Antibody variants against Gar1

A loop methionine, with lysines nearby, marks this site on the H/ACA RNA-protein complex protein Gar1. All structures and outcomes here come from computation, not from experiment.

Target sequence: MICLGKVSHLNTQNLAIVLAKEKVNKNTKIFDSEMKLVGRVVNIFGPVKQPYLAISANKGFRITRLVGREVYRK

Starting antibody Fv: VH: QVQLVQSGAEVKKPGASVKVSCKAFGYTFTSPGMHWVRQAPGQGLEWVGWINAVAGHTNYAQKFQGRVTMTRDTSISTAYMELSRLRSDDTAVYYCARPSPRGSGLAIWGQGTMVTVSS VL: DIQMTQSPSSVSASVGDRVTIACRASESIEDDLNWYQQRPGKAPQLLIYAATNLESGVPSRFSGSGSGTDFTLTINSLQPEDFATYYCQQDLTARFTFGGGTKLEIK

Predicted complex (target, then binder):
């Protein structure tokens, strides 16, 4: 598990926004600090050197629980 | 190159506790953490749980909730598993294991620690 | 929790045979399935990760297939060192779970 950064906020489409520590592809599975699958990257935007990730939560997961929390990839 | 070295065999009475250590060599302790897997004699592999090496968060198999505690000491690259209120059916080899830094699947395993629980 | 079911529980085969081992998940795990080999008295060794990818150093006679709920490990041209127990494992999400194992014995 590689830490990608903290969720800073939810956008107007209810997606979790993360300023990424590294490059990540669309559809990358996103995990919480307990290795539970919580969502996927659906968009990547912003500066090339410091891209933002937009993360959509999996069915049944409350995405608001991620705000202020670190998220991970495999 | 990457190695997990576990503490030695333990013999315990029912009702006691055991704490197994797993020291990591040859990598940074910033990967996704440490898994613990056990195997009773003649039986299959059973996932016990996992600890996040950085944040210290844990996830335990339902069977072990309330009896297992996983901890780590990042300064010495060591993970610990403590199992309390031991019973004879806790007799097993206990493994620590982890993924490679870039891979999935448990690529790196400790040598195993035999824990025998007998009256 | 996601249950993993292996079949058969044991199989007898001869050197040179082709052997298949099945693993079934109680719900879709996509391609997040791993296969392990365990020789007697040894720790398990990773063979295949993400359903189809050979771990470094694993002979090409091993292959994995499947996705979703149904997975297969295949050993082509069985060798004497392949007599061992094989386990599947899901790593889609915690809590991770192993199949019950398949013991491969020499005929």
């Amino acid at each position: 598990m590689i830490c990608l950064g903290k969720v800073s906020h939810l956008n107007t489409q209810n997606l979790a926004i993360v300023l990424a520590k590294e490059k990540v592809n669309k559809n990358t599975k996103i995990f919480d600090s307990e290795m539970k699958l919580v969502g996927r990257v659906v968009n990547i935007f912003g500066p090339v050197k410091q891209p933002y990730l937009a993360i959509s939560a999996n069915k049944g997961f409350r995405i608001t629980r991620l705000v202020g929390r670190e998220v991970y990839r495999k | 190159q990457v190695q997990l070295v576990q503490s030695g065999a333990e013999v315990k009475k029912p009702g006691a506790s055991v704490k197994v250590s797993c020291k990591a060599f040859g990598y940074t302790f910033t990967s996704p953490g440490m898994h613990w897997v056990r195997q009773a004699p003649g039986q299959g592999l059973e996932w016990v749980g996992w600890i996040n090496a950085v944040a210290g968060h844990t996830n335990y198999a339902q069977k072990f909730q309330g009896r297992v505690t996983m901890t780590r000491d990042t300064s010495i690259s060591t993970a610990y598993m403590e199992l309390s209120r031991l019973r004879s059916d806790d007799t097993a080899v206990y493994y620590c294991a982890r993924p490679s830094p870039r891979g999935s699947g448990l690529a790196i395993w400790g040598q195993g620690t035999m824990v025998t629980v007998s009256s | 929790d996601i249950q993993m079911t292996q079949s058969p529980s044991s199989v007898s085969a001869s050197v040179g045979d082709r052997v298949t081992i099945a693993c079934r998940a109680s719900e879709s795990i996509e391609d997040d399935l791993n296969w392990y080999q365990q020789r007697p008295g040894k720790a398990p060794q990773l063979l295949i990760y993400a359903a189809t990818n050979l771990e470094s150093g694993v002979p090409s006679r091993f292959s994995g297939s499947g996705s979703g709920t149904d997975f297969t490990l295949t050993i082509n041209s069985l060798q004497p060192e392949d007599f061992a127990t094989y386990y599947c494992q899901q790593d889609l999400t915690a809590r991770f779970t192993f199949g019950g194992g398949t013991k491969l014995e020499i005929k």

H: and L: mark the binder's heavy and light chains, and residues without a prefix belong to Gar1. Numbering is sequential along each chain.

At the start, Met35 lies against H:His35, H:Trp50, L:Ala94 and L:Phe96, while acidic light-chain residues pair with Lys29, Arg40 and Lys74. Each candidate is built on the best design so far and compared with it. Only improvements carry forward.

1. With H:Asn52→Asp + L:Asp91→Lys, predicted affinity is lower. H:Asn52 in CDR-H2 only grazes Ser33 and Tyr72, whereas L:Asp91 in CDR-L3 holds Lys74 by a salt bridge and a backbone hydrogen bond. The new lysine may repel Lys74, but the pose is uncertain and neither mutation is isolated.

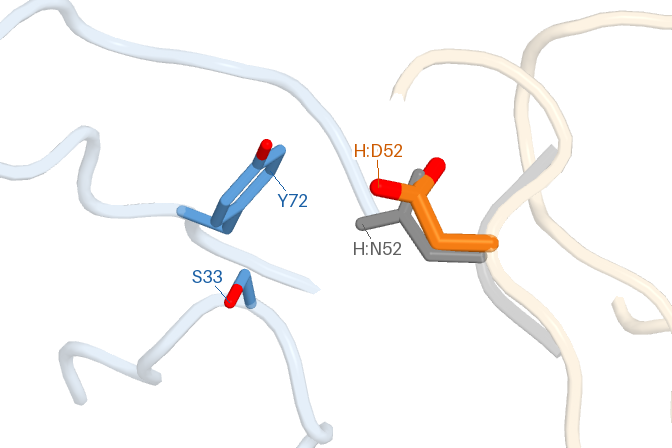
H:Asn52→Asp overlaid on the earlier pose, with the old side chain gray, the new one orange, and target Ser33 and Tyr72 blue. Throughout, dashed lines are the polar contacts of just the one model drawn; the discussion ignores those that don't recur across predictions.

2. H:Pro32→Val + L:Leu92→Ile is inferior by the score. The CDR-H1 proline brushes Met1, and the CDR-L3 leucine rests against Lys29 and Leu37. Both replacements branch close to the backbone and could reshape their loops, though no reliable pose confirms this.

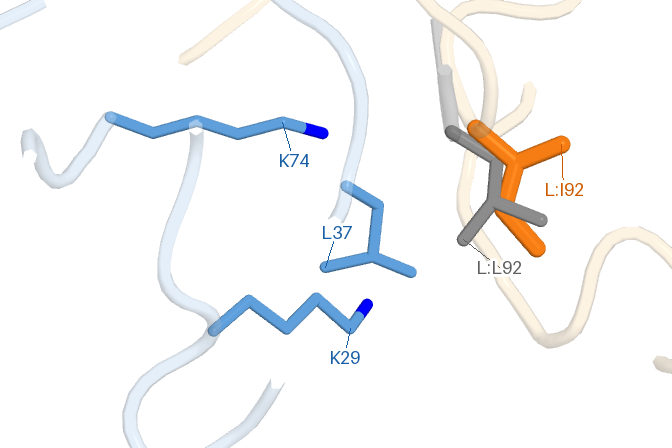
L:Leu92→Ile overlaid on the earlier pose, with target Lys29, Leu37 and Lys74.

3. Under L:Asp32→Trp + L:Phe96→Val, the modelled interface deteriorates sharply. L:Asp32 in CDR-L1 bridges Lys29 and Lys74, and L:Phe96 in CDR-L3 meets Met35. The new contacts are unresolved, but losing charge and hydrophobic bulk plausibly weakens both patches.

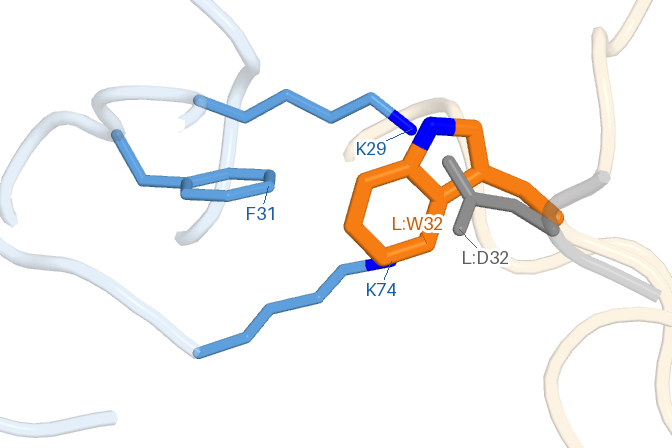
L:Asp32→Trp overlaid on the earlier pose, with target Lys29, Phe31 and Lys74.

4. L:Ala94→Ser lowers predicted affinity. This CDR-L3 alanine touches Met35 and shares a backbone hydrogen bond with it. The serine variant cannot be placed reliably; a hydroxyl may be a poor neighbour for the nonpolar methionine.

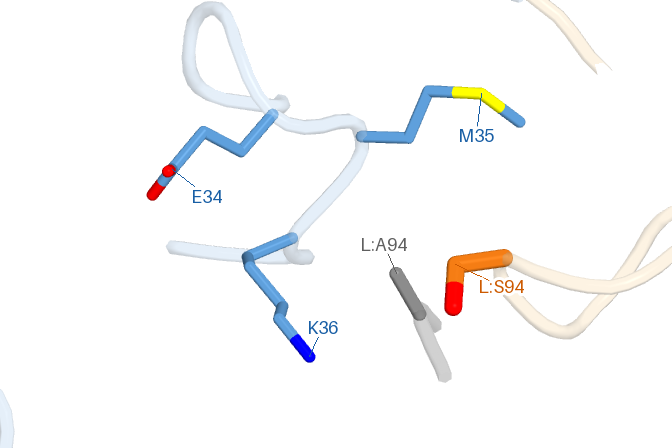
L:Ala94→Ser beside target Glu34, Met35 and Lys36.

5. For H:His57→Phe + L:Leu92→Met, the modelled interface deteriorates. H:His57 in CDR-H2 hydrogen-bonds to Ser33, which a phenyl ring cannot do, and methionine may fit Lys29 and Leu37 differently from leucine. Without a dependable pose, either could be responsible.

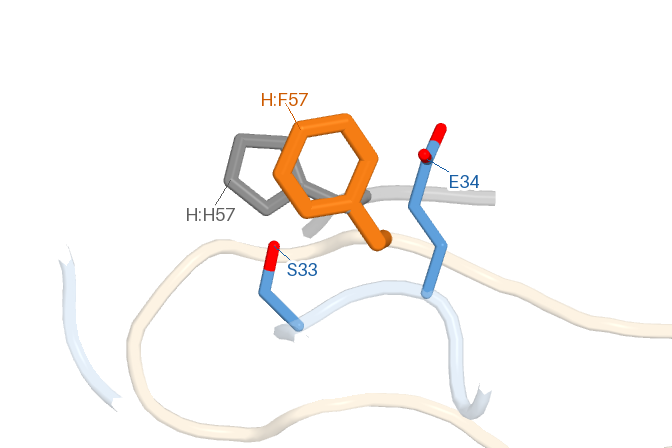
H:His57→Phe beside target Ser33 and Glu34.

6. H:Asn52→Val + L:Glu30→Tyr gives much lower predicted affinity. Tyrosine cannot keep the CDR-L1 glutamate's salt bridges to Lys29 and Arg40, and valine removes a polar group near Ser33 and Tyr72. The lost charge is a likely contributor, although the new geometry is unclear.

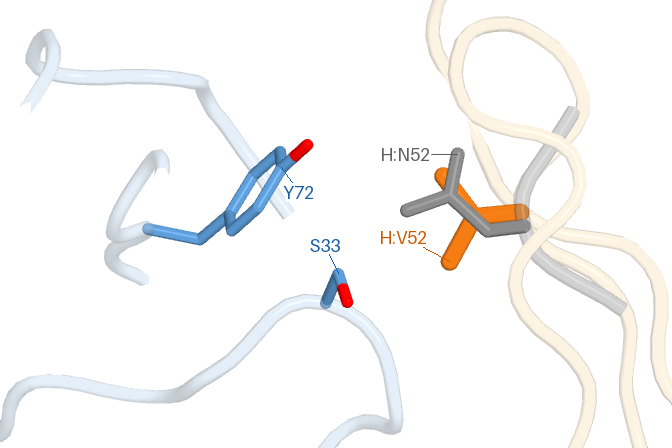
H:Asn52→Val overlaid on the earlier pose, with target Ser33 and Tyr72.

7. L:Asp32→Phe + L:Phe96→Arg is far inferior by the score and yields no trustworthy pose. As in candidate 3, Lys29 and Lys74 lose an acidic partner and Met35 an aromatic one. The repetition suggests that at least one of the original side chains matters greatly.

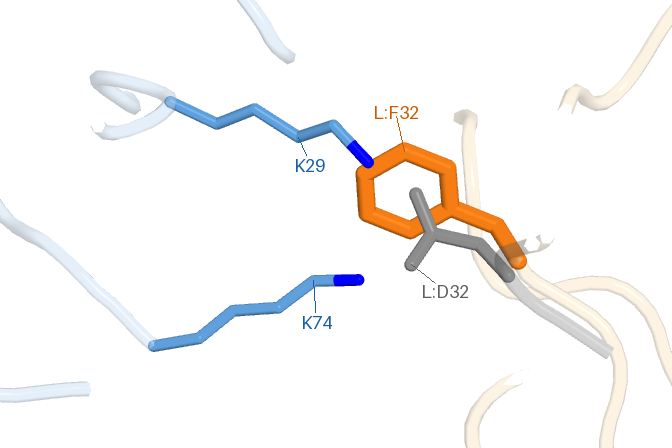
L:Asp32→Phe overlaid on the earlier pose, with target Lys29 and Lys74.

8. With H:Trp50→Gln, predicted affinity is lower. The CDR-H2 tryptophan spans Ser33, Glu34 and Met35. Glutamine's placement is uncertain, but a smaller, polar side chain probably covers this loop less well.

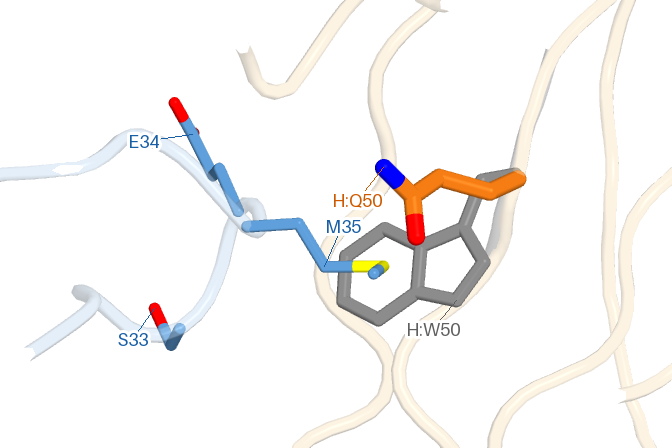
H:Trp50→Gln overlaid on the earlier pose, with target Ser33, Glu34 and Met35.

9. H:Pro32→Tyr + H:Ala55→Ser is inferior by the score. The proline only skims Met1, H:Ala55 in CDR-H2 has no lasting contact, and the new pose is unresolved, so contacts offer no explanation. The start remains the best design so far.

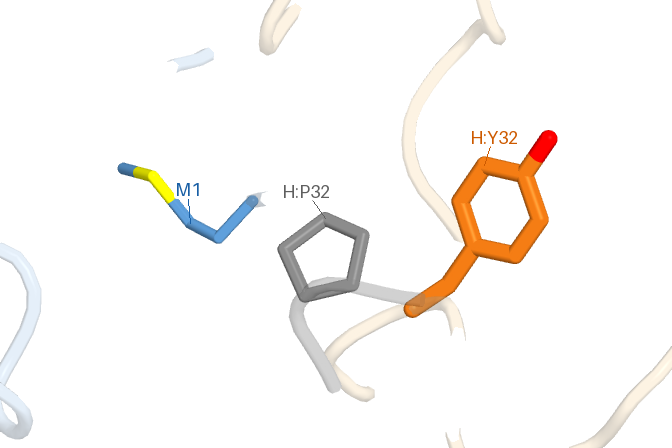
H:Pro32→Tyr overlaid on the earlier pose, with target Met1.

10. With H:Gly33→Phe + H:Val54→Leu, the modelled interface improves greatly, and both mutations carry forward. Neither old residue steadily touches Gar1. Now H:Phe33 in CDR-H1 nestles among Met1, Ser33, Met35 and Tyr72, while H:Leu54 in CDR-H2 brushes Glu70 and Tyr72. The binder also shifts: H:Thr30 forms a backbone hydrogen bond with Cys3, H:Pro32 meets Tyr72, and H:His57 leans on Glu34 instead of Ser33. H:His35 leaves Met35, and H:Trp50 leaves Ser33. A ring filling empty space is a plausible cause, but neither mutation is tested alone.

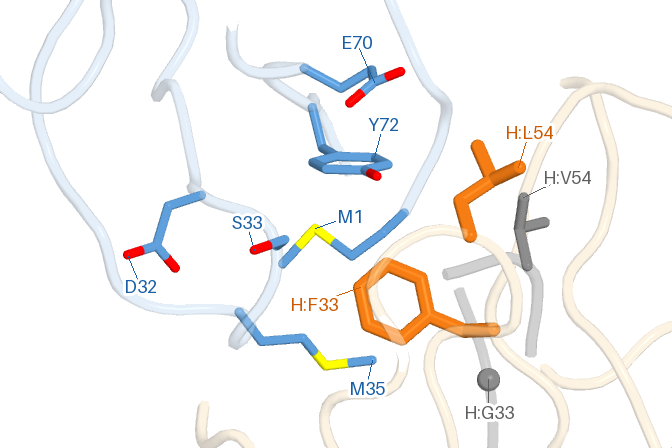
H:Gly33→Phe + H:Val54→Leu among target Met1, Ser33, Met35, Glu70 and Tyr72.

11. H:His57→Lys + L:Leu92→Asp gives higher predicted affinity and becomes the best design so far. The lysine gives up histidine's hydrogen bond to Ser33 but stays against Glu34. L:Asp92 keeps the backbone hydrogen bond to Lys74 that leucine makes in the shifted pose. No new salt bridge appears, though each new charge complements its neighbour, which may help.

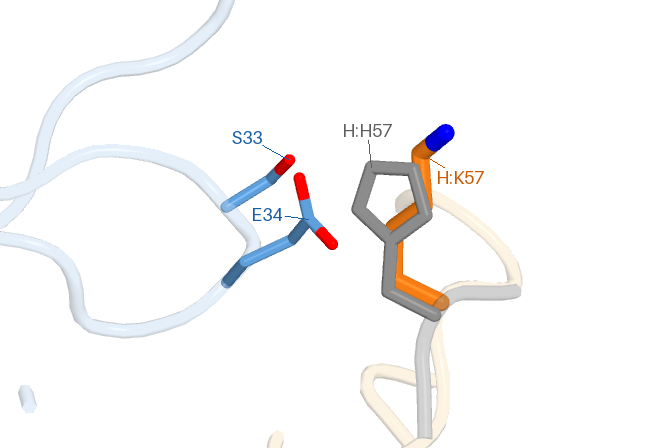
H:His57→Lys beside target Ser33 and Glu34.

12. Under H:Pro101→Leu + L:Asp91→Pro, the modelled interface deteriorates severely. In CDR-H3, leucine turns a glancing contact with Ile2 into a fuller one. L:Pro91, however, loses the backbone hydrogen bond to Lys74 and hardly reaches it. That loss, the missing charge or altered loop shapes may outweigh the added packing.

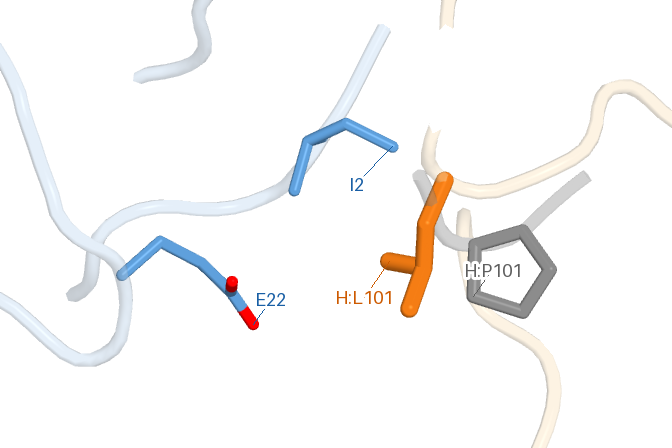
H:Pro101→Leu with target Ile2 and Glu22.

13. H:Thr30→Ile + H:Asn52→Gly is far inferior by the score. In the best design so far, H:Thr30 in CDR-H1 pairs with the Cys3 backbone, and H:Asn52 hydrogen-bonds to Tyr72 and the Ser33 backbone. Glycine removes the bonding amide and may loosen CDR-H2, but the pose is unreliable and isoleucine could also contribute.

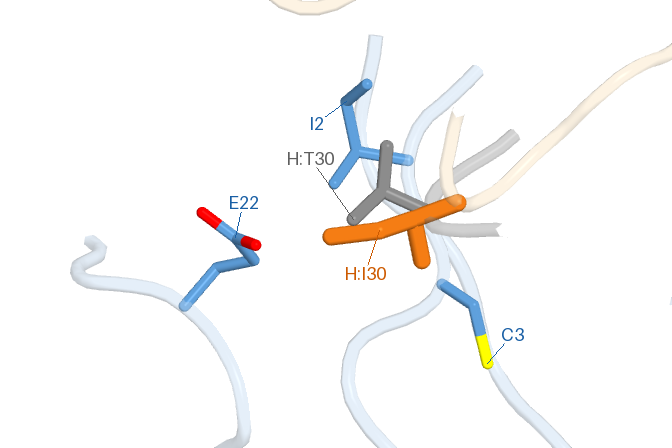
H:Thr30→Ile with target Ile2, Cys3 and Glu22.

14. H:Pro32→Tyr is superior by the score and is kept. Proline lies against Tyr72, whereas tyrosine lies against Ile2. H:Ser31 trades its hydrogen bond to Met1 for a backbone pairing with Cys3, H:Phe33 gains one with Met1 while leaving Met35, and H:Asn52 settles against Tyr72. Replacing proline may let CDR-H1 align with the target's N-terminal strand. Candidate 9 includes the same mutation, so its effect seems to depend on the intervening changes or on the absence of H:Ala55→Ser.

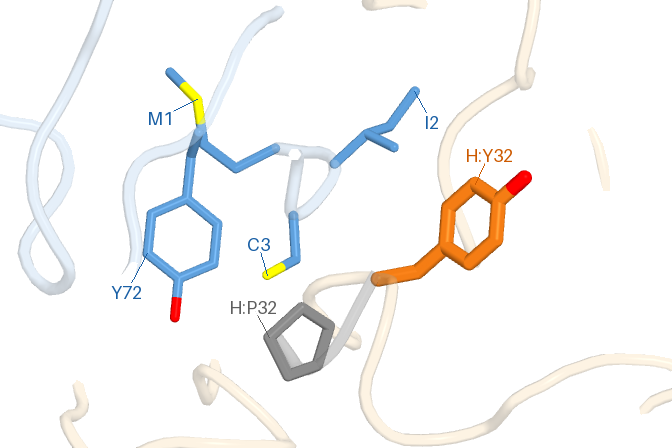
H:Pro32→Tyr with target Met1, Ile2, Cys3 and Tyr72.

15. With H:Phe33→Tyr + L:Ala94→Val, predicted affinity is much lower. Tyrosine keeps the contacts with Met1 and Tyr72 and adds hydrogen bonds to the Ser33 and Met35 backbones, while valine still touches Met35. These contacts do not explain the drop. Burying a hydroxyl may cost more than its bonds return, or valine may crowd the methionine.

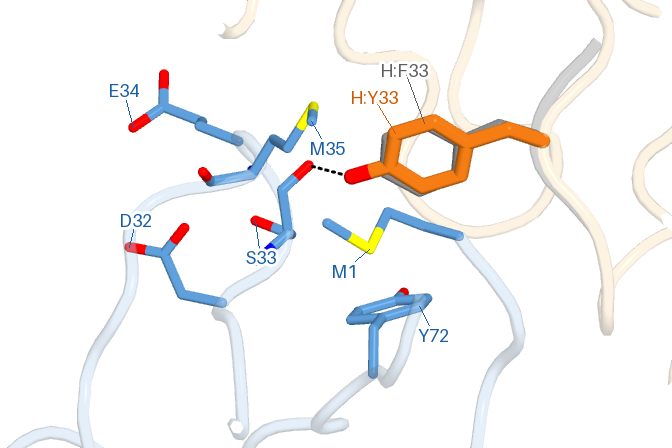
H:Phe33→Tyr among target Met1, Ser33, Met35 and Tyr72.

16. For H:Ser104→Arg, the modelled interface deteriorates. Both the old and new CDR-H3 residues sit against Lys74, so the likely cost is extra bulk or a positive charge beside that lysine.

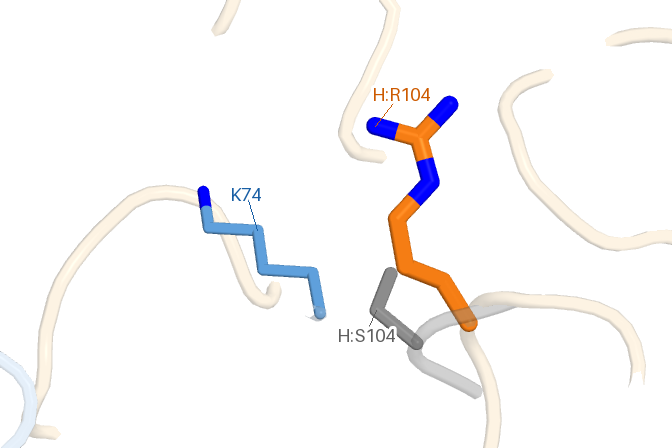
H:Ser104→Arg beside target Lys74.

The best design overall is candidate 14, which has a confidently modelled interface and far higher predicted affinity than the start. It carries H:Pro32→Tyr + H:Gly33→Phe + H:Val54→Leu + H:His57→Lys + L:Leu92→Asp.

Final sequence: VH: QVQLVQSGAEVKKPGASVKVSCKAFGYTFTSYFMHWVRQAPGQGLEWVGWINALAGKTNYAQKFQGRVTMTRDTSISTAYMELSRLRSDDTAVYYCARPSPRGSGLAIWGQGTMVTVSS VL: DIQMTQSPSSVSASVGDRVTIACRASESIEDDLNWYQQRPGKAPQLLIYAATNLESGVPSRFSGSGSGTDFTLTINSLQPEDFATYYCQQDDTARFTFGGGTKLEIK

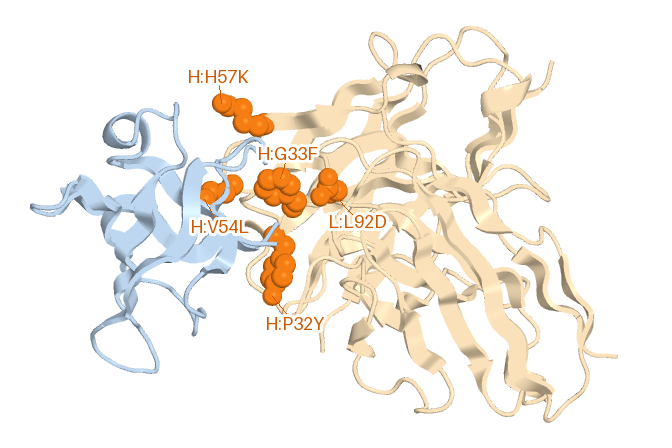
The final complex, with Gar1 pale blue, the binder pale orange, and side chains that differ from the start as orange spheres.

Against Gar1, the predictions favor a CDR-H1 whose backbone pairs with Met1 and Cys3, with aromatic H:Tyr32 against Ile2 and H:Phe33 against Met1 and Tyr72. In CDR-H2, they favor a hydrogen-bonding amide at H:Asn52, with broad H:Trp50 and basic H:Lys57 beside Glu34, and H:Leu54 against Glu70. Met35 is best matched by small, nonpolar L:Ala94 and aromatic L:Phe96. Near Lys29 and Lys74, the preference is for acidic L:Glu30, L:Asp32, L:Asp91 and L:Asp92, together with a small H:Ser104.

The predictions disfavor positive charge near Lys74, loss of the light-chain acids, and a larger or more polar residue in place of L:Ala94. Extra hydrogen bonds do not guarantee a gain. Many of these preferences rest on paired mutations, and the evidence is most direct for H:Tyr32, H:Trp50, H:Ser104 and L:Ala94.